Target, a CULT domain-containing protein from Desulfobulbaceae bacterium A2: MVPQVVSRQLRGRRQGPASTLPGSTPAPAVSAGDDESLRCRLCSLEITLPQAAVSRRNSHQHTFCNPMGLVFELACYGQAPGCLVHGHPSNEFCWFAGYVWQYAACRRCHAHLGWYFTAGDDAFFGLIRDRLSG

Starting design, a 63-residue minibinder: NEPREIYREAERLHRQMYEEGLLDEETILLTYEIGSADPNQTLEEVRRKLEILKRRYAEKRAQ

In silico complex, binder last:
């Protein structure tokens, strides 16, 4: 059973003293030729690698829609160093039972790329496939 | 599909504001809300949010 957690934001405005973003370690490796990296569609920043793919709910890929008919084809990744996580955790309307979500966006241009899902010690990124290139 | 077209326009405005150095947190969150999974958000609310985004862009560009 998924708890009905209030959607109140728990974040403070303060930045952490030593860390600014999840995955703050630089990853400057750029592939040449047939680039395996998945990049932000708007600014081409490297977001994640296919090797970071994970399965949740028995699939790497999921299709969801909101009530207005926007369709989100998500792919799940264990890490997405090019993302910045926005907002307070929320369980409202979460597609993955037992998880809370925050927005995940390109750390350079802030385009919305998907969501960061957490449950206890588990975490993964659900990234919207058509907002990545590569 | 009007909801998809509204989101695409919001995305284009977001990109323009990024390129012009005009993004702020309120504008960023507004574009995320336009594409949200909220089952209670109506098409009229999404249209209104797009108009707010357009107005903010016009105001910021004028300054």
């Amino acid at each position: 059973m998924v708890p009905q957690v209030v959607s109140r934001q728990l974040r403070g405005r303060r930045q952490g003293p030593a860390s600014t973003l999840p995955g703050s370690t630089p990853a400057p490796a750029v592939s040449a030729g047939d680039d395996e990296s998945l990049r932000c569609r708007l600014c081409s920043l490297e977001i994640t690698l296919p090797q970071a793919a994970v399965s949740r709910r028995n699939s790497h890929q999921h299709t969801f829609c909101n009530p207005m008919g926007l369709v989100f084809e998500l792919a799940c990744y264990g890490q997405a160093p090019g993302c910045l996580v926005h907002g307070h955790p929320s369980n409202e309307f979460c597609w993955f039972a037992g998880y809370v979500w925050q927005y995940a966006a390109c750390r350079r241009c802030h385009a919305h790329l998907g969501w960061y899902f957490t449950a206890g010690d588990d975490a993964f990124f659900g990234l919207i496939r058509d907002r990545l290139s590569g | 599909n009007e909801p998809r077209e509204i989101y695409r326009e919001a995305e284009r405005l977001h990109r323009q504001m990024y390129e012009e150095g005009l993004l702020d947190e309120e504008t960023i969150l507004l574009t995320y809300e336009i594409g949200s999974a909220d089952p209670n958000q109506t098409l009229e609310e999404v249209r209104r949010k797009l108009e707010i985004l357009k107005r903010r862009y016009a105001e910021k560009r004028a300054q």

The binder's first helix runs past target L42, C109, H110 and R131. Its second meets target H86, Y103 and H112, and the following loop reaches target F93 and W95. All structures and binding outcomes here come from computation, not measurement. Substitutions always refer to the binder, and each mutant is compared with the working design, the best so far.

## Mutant 1

I28 rests against target H110, while Y32 contacts target H86, Y103 and H112 and hydrogen-bonds to H86 and the H110 backbone. What do I28N and Y32N do?

Prediction: Binding is reduced. N28 hydrogen-bonds to target H110 and N32 to H86, but N32 loses Y103 and the backbone bond. Small amides probably cover these rings too poorly.

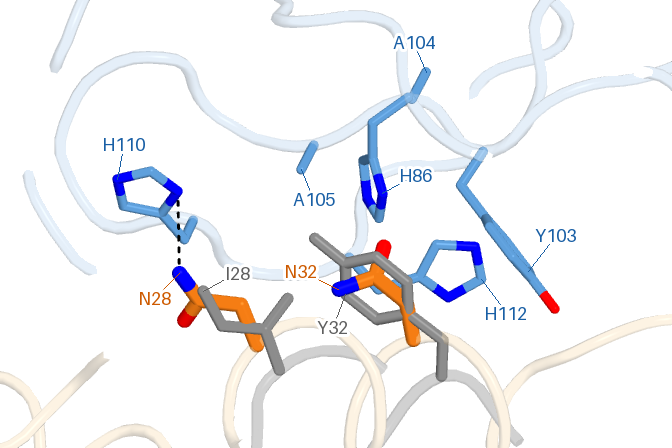
Y32N and I28N near target H86, Y103, H110 and H112, with old side chains gray, new ones orange and target residues blue. Only one of the repeated predictions is pictured each time, with dashes for its possible hydrogen bonds; only those that persist from model to model count as bonds in the text.

## Mutant 2

R15 grazes target L42, L23 contacts target H110, and D38 contacts target F93. How does a mutant with R15L, L23G and D38Y rank?

Prediction: It ranks lower. L15 remains peripheral, G23 leaves the interface, and Y38 lies against target W101 instead of F93. Glycine may also loosen its loop.

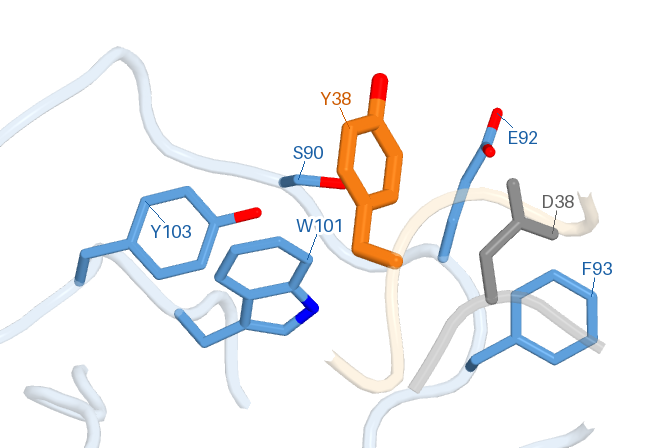
D38Y near target E92, F93 and W101.

## Mutant 3

E11 touches target L42, I28 touches target H110, and Y32 meets target H86, Y103 and H112. What follows from E11R, I28L and Y32F?

Prediction: Binding is greatly reduced, and the binder cannot be placed reliably. Repulsion between R11 and target R41 or R131 is plausible, but no contacts can confirm it.

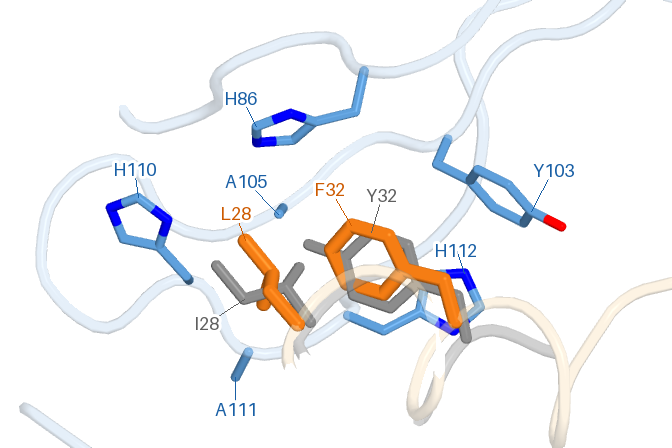
Y32F and I28L near target H86, Y103, H110 and H112.

## Mutant 4

P39 sits against target P67 and F93, and T42 brushes target M68. How do P39F and T42F fare?

Prediction: The mutant ranks much lower. F39 reaches target F93, W95, W101 and W115, while F42 stays marginal. The binder's S36 loses its backbone bond to target N66 and A37 gains one, suggesting that the added bulk displaces the loop.

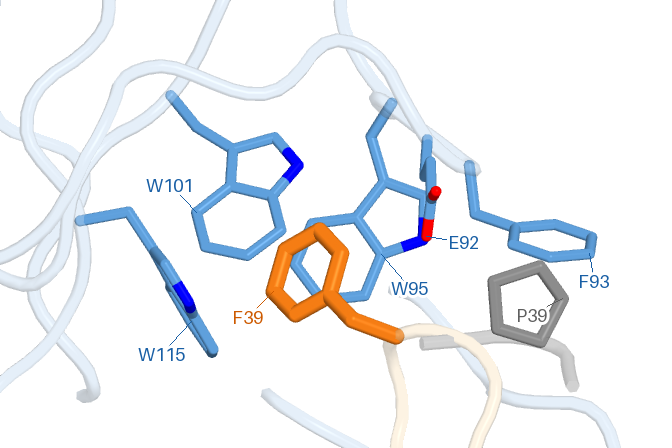
P39F near target F93, W95, W101 and W115, with the old binder laid onto the new pose.

## Mutant 5

R15 skims target L42, Y32 bonds to target H86 and the H110 backbone, and P39 contacts target P67 and F93. What is the effect of R15E, Y32L and P39T?

Prediction: Binding is improved, and this becomes the working design. E15 settles against target L42, T39 meets P67 and M68, and L32 covers H86, Y103 and H112 without hydrogen bonds. The binder's Y7 also gains target L70 and F72. Glutamate may suit the nearby target arginines, though no substitution is isolated.

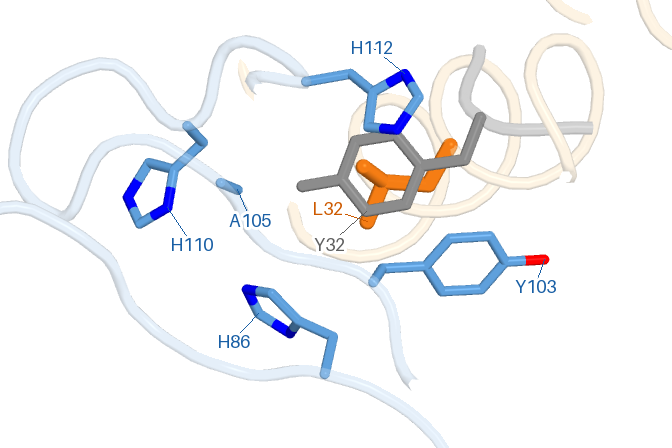
Y32L near target H86, Y103 and H112.

## Mutant 6

E15 contacts target L42, and Y18 lies along target L42, C43 and C109. What happens with E15Q and Y18F?

Prediction: The mutant underperforms badly in silico. Q15 hardly reaches target L42, F18 shifts toward R108 while keeping C109, and the binder's Y7 loses target L70 and F72. Removing a charge and a hydroxyl may reposition the whole first helix.

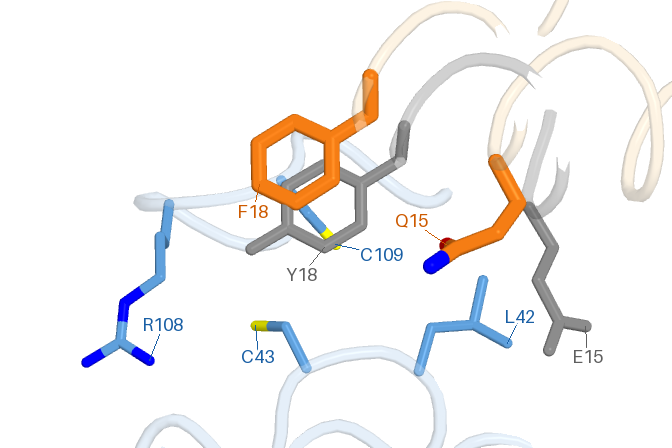
Y18F and E15Q near target L42, C43, R108 and C109.

## Mutant 7

Y7 contacts target L70, F72 and R131, I34 grazes target L70, and A37 faces target W95, W101 and W115. How do Y7R, I34N and A37G affect the ranking?

Prediction: It falls sharply, with no dependable binding geometry. Arginine would put positive charge beside target R131, and glycine would offer the tryptophans no side chain, so either could contribute.

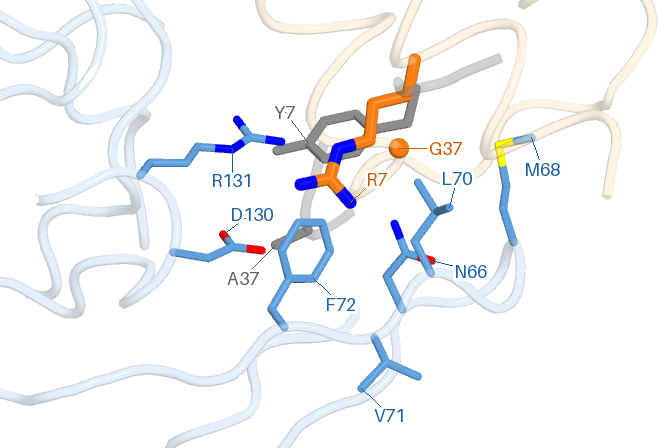
Y7R and A37G, shown with target N66, L70, F72 and R131.

## Mutant 8

E33 brushes target Y103. S36 contacts that ring and bonds through its backbone to target N66, while N40 hydrogen-bonds to target E92. What do E33W, S36Y and N40T do?

Prediction: The mutant is predicted to bind much worse. W33 finds no lasting partner, and T40 loses the bond to target E92. Y36 touches target H112 and moves its backbone bond to Y103, perhaps because the ring cannot fit where serine did.

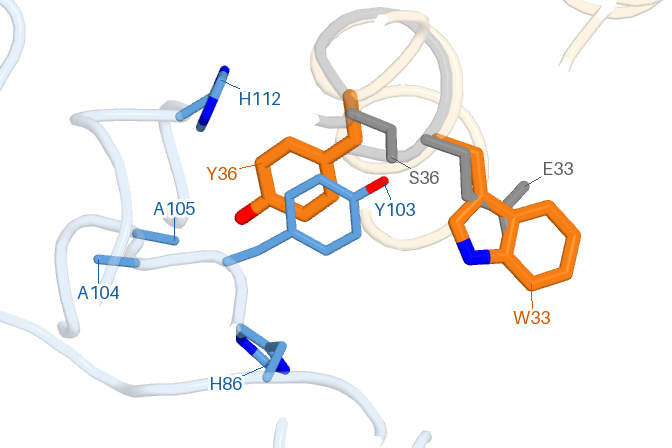
S36Y and E33W near target H86, Y103 and H112, with the old binder laid onto the new pose.

## Mutant 9

L32 covers target H86, Y103 and H112, and A37 faces target W95, W101 and W115. Where does a mutant with L32Y and A37L rank?

Prediction: It ranks higher and becomes the working design. Y32 adds target A105 and a bond to the H110 backbone. L37 keeps the tryptophans and adds target N66, while T39 now hydrogen-bonds to target E92. Leucine plausibly fills the aromatic pocket better than alanine, although the two substitutions cannot be separated.

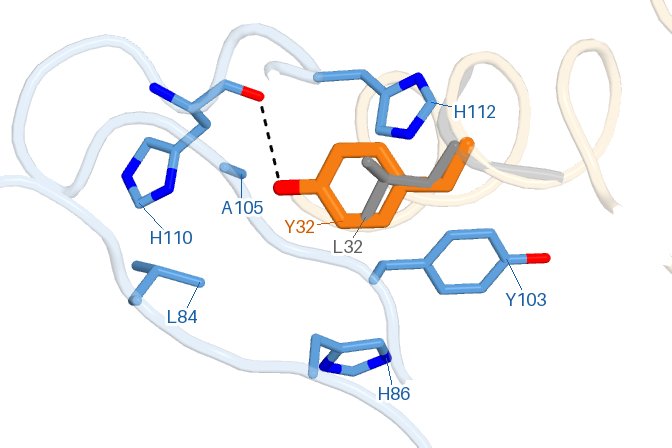
L32Y near target H86, Y103, A105, H110 and H112.

## Mutant 10

Y7 lies against target L70 and F72 and hydrogen-bonds to target H112 and R131. E11 forms a salt bridge with that arginine. What follows from Y7D and E11D?

Prediction: Binding is reduced. D7 takes over the salt bridge but loses the tyrosine's other partners, and the shorter D11 scarcely reaches target R131. Charge pairing apparently cannot replace the ring's coverage.

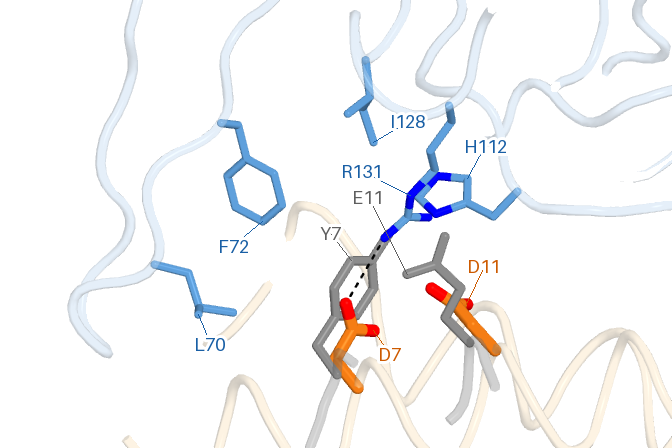
Y7D and E11D near target L70, F72, H112 and R131.

## Mutant 11

R4 skims target L70 and V71, while Y32 spans target H86, Y103, A105 and H112 and bonds to the H110 backbone. How do R4L and Y32T fare?

Prediction: The mutant ranks far lower. L4 remains peripheral, and T32 loses target A105 and the backbone bond. L32 lacked those too, so the contacts do not explain the drop. Threonine's small size or low helix propensity may matter, as may losing R4.

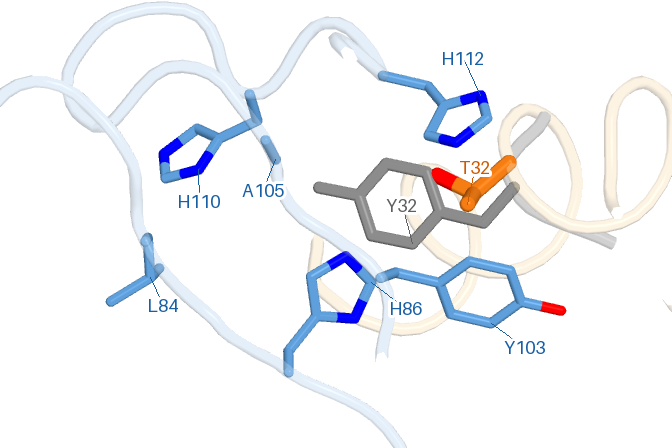
Y32T near target H86, Y103, A105 and H112.

## Mutant 12

P3 rests on target M68, and I34 grazes target L70. What is the effect of P3D and I34V?

Prediction: Binding is strongly reduced. D3 moves to target L70, V34 loses touch with the target, and the binder's Y7 loses its bond to target H112. Aspartate is probably a poor match for this nonpolar patch.

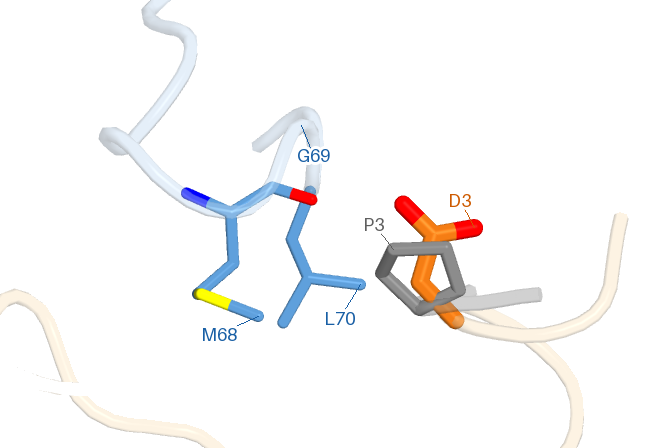
P3D near target M68, G69 and L70.

## Mutant 13

E19 brushes target L42, while Y32 contacts target H86, Y103, A105 and H112 and the H110 backbone. What happens with E19R and Y32L?

Prediction: The mutant outperforms the working design in silico and replaces it. R19 has no persistent target partner, and L32 retains target H86, Y103 and H112. The contacts do not explain the gain, but the tyrosine's hydrogen bond appears dispensable. R19 might stabilize its helix by pairing with the binder's E15.

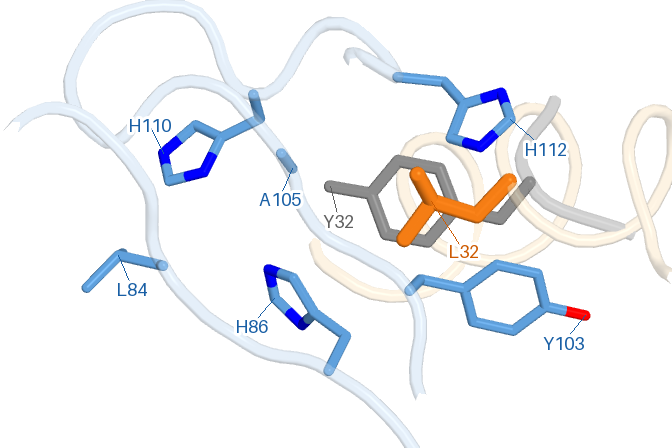
Y32L near target H86, Y103, H110 and H112.

## Mutant 14

P3 contacts target M68 and L70. Y7 covers target L70 and F72 and bonds to target H112 and R131. What do P3A and Y7Q do?

Prediction: The mutant is predicted to bind worse. A3 keeps only target M68, and Q7 merely skims L70 and F72, without the hydrogen bonds. The likely cost is lost nonpolar coverage.

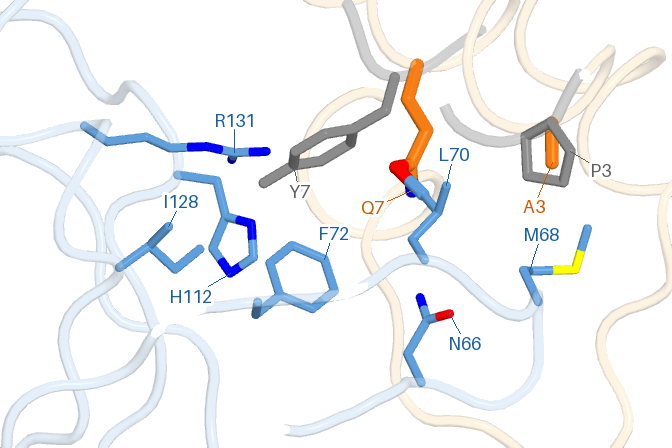
Y7Q and P3A near target M68, L70, F72 and R131.

## Mutant 15

P3 and Y7 cover target M68, L70 and F72, and N40 grazes target E92. How do P3A and Y7Q fare together with N40I?

Prediction: Binding is greatly reduced. A3, Q7 and I40 make only glancing contacts, and the binder's L37 loses target N66. The larger drop than in mutant 14 points to N40I, perhaps because isoleucine distorts the loop.

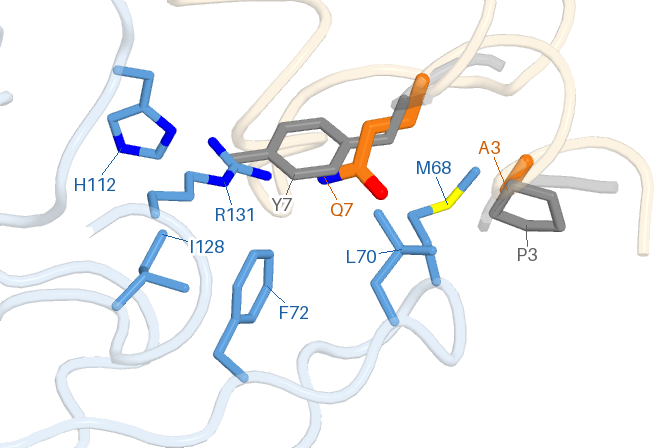
Y7Q and P3A near target M68, L70, F72, H112 and R131.

## Mutant 16

E11 forms salt bridges with target R41 and R131, Q41 has no regular target partner, and V46 contacts target M68. What follows from E11M, Q41E and V46I?

Prediction: The mutant ranks lower. M11 still lies against target R131 but cannot form salt bridges, which is the likeliest cost. I46 keeps target M68, and E41 only brushes it.

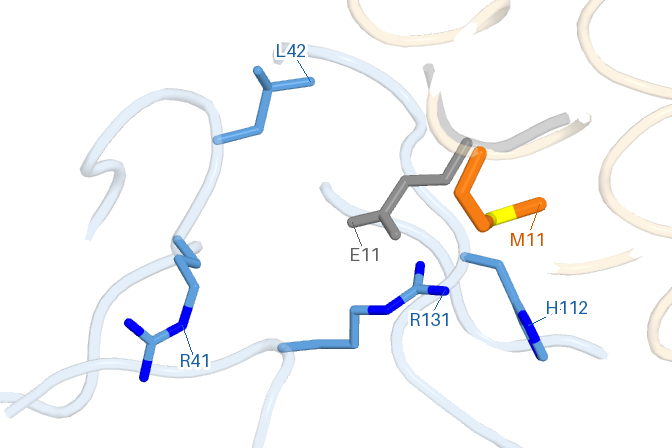
E11M near target R41, L42 and R131.

## What the target favors

The best design is mutant 13, which carries R15E, E19R, Y32L, A37L and P39T. It ranks far above the start, with a confidently modelled interface.

Its sequence: NEPREIYREAERLHEQMYREGLLDEETILLTLEIGSLDTNQTLEEVRRKLEILKRRYAEKRAQ

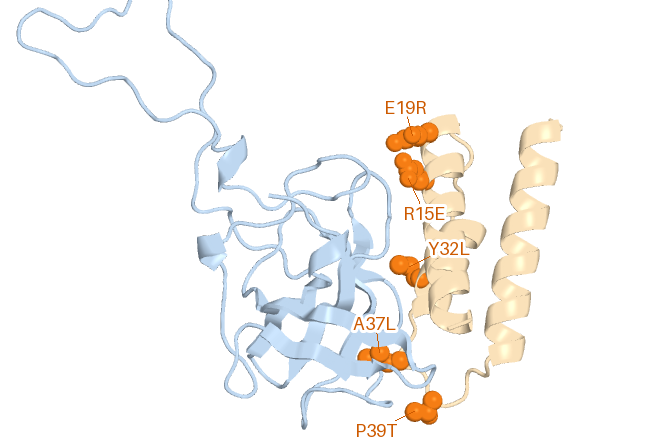
The final complex, with the target pale blue, the binder pale orange and side chains that differ from the start as orange spheres.

Most substitutions came in groups, so single-position preferences are inferences. On the first helix, the predictions favor P3 against target M68 and L70, and Y7 covering target L70 and F72 while bonding to H112 and R131. They favor glutamate at 11, long enough to reach target R41 and R131, with E15 and Y18 along target L42, C43 and C109. The binder's H14, never varied, bonds to the backbone of target C109 and A111.

On the second helix, they favor I28 against target H110 and leucine or tyrosine at 32 against target H86, Y103 and H112. In the loop, they favor a small S36, leucine at 37 among target W95, W101 and W115, T39 bonding to target E92, and asparagine at 40.

The predictions argue against positive charge near target R131, aspartate at 3, losing the ring at 7, small polar residues at 32, and bulky aromatics at 36, 38 or 39.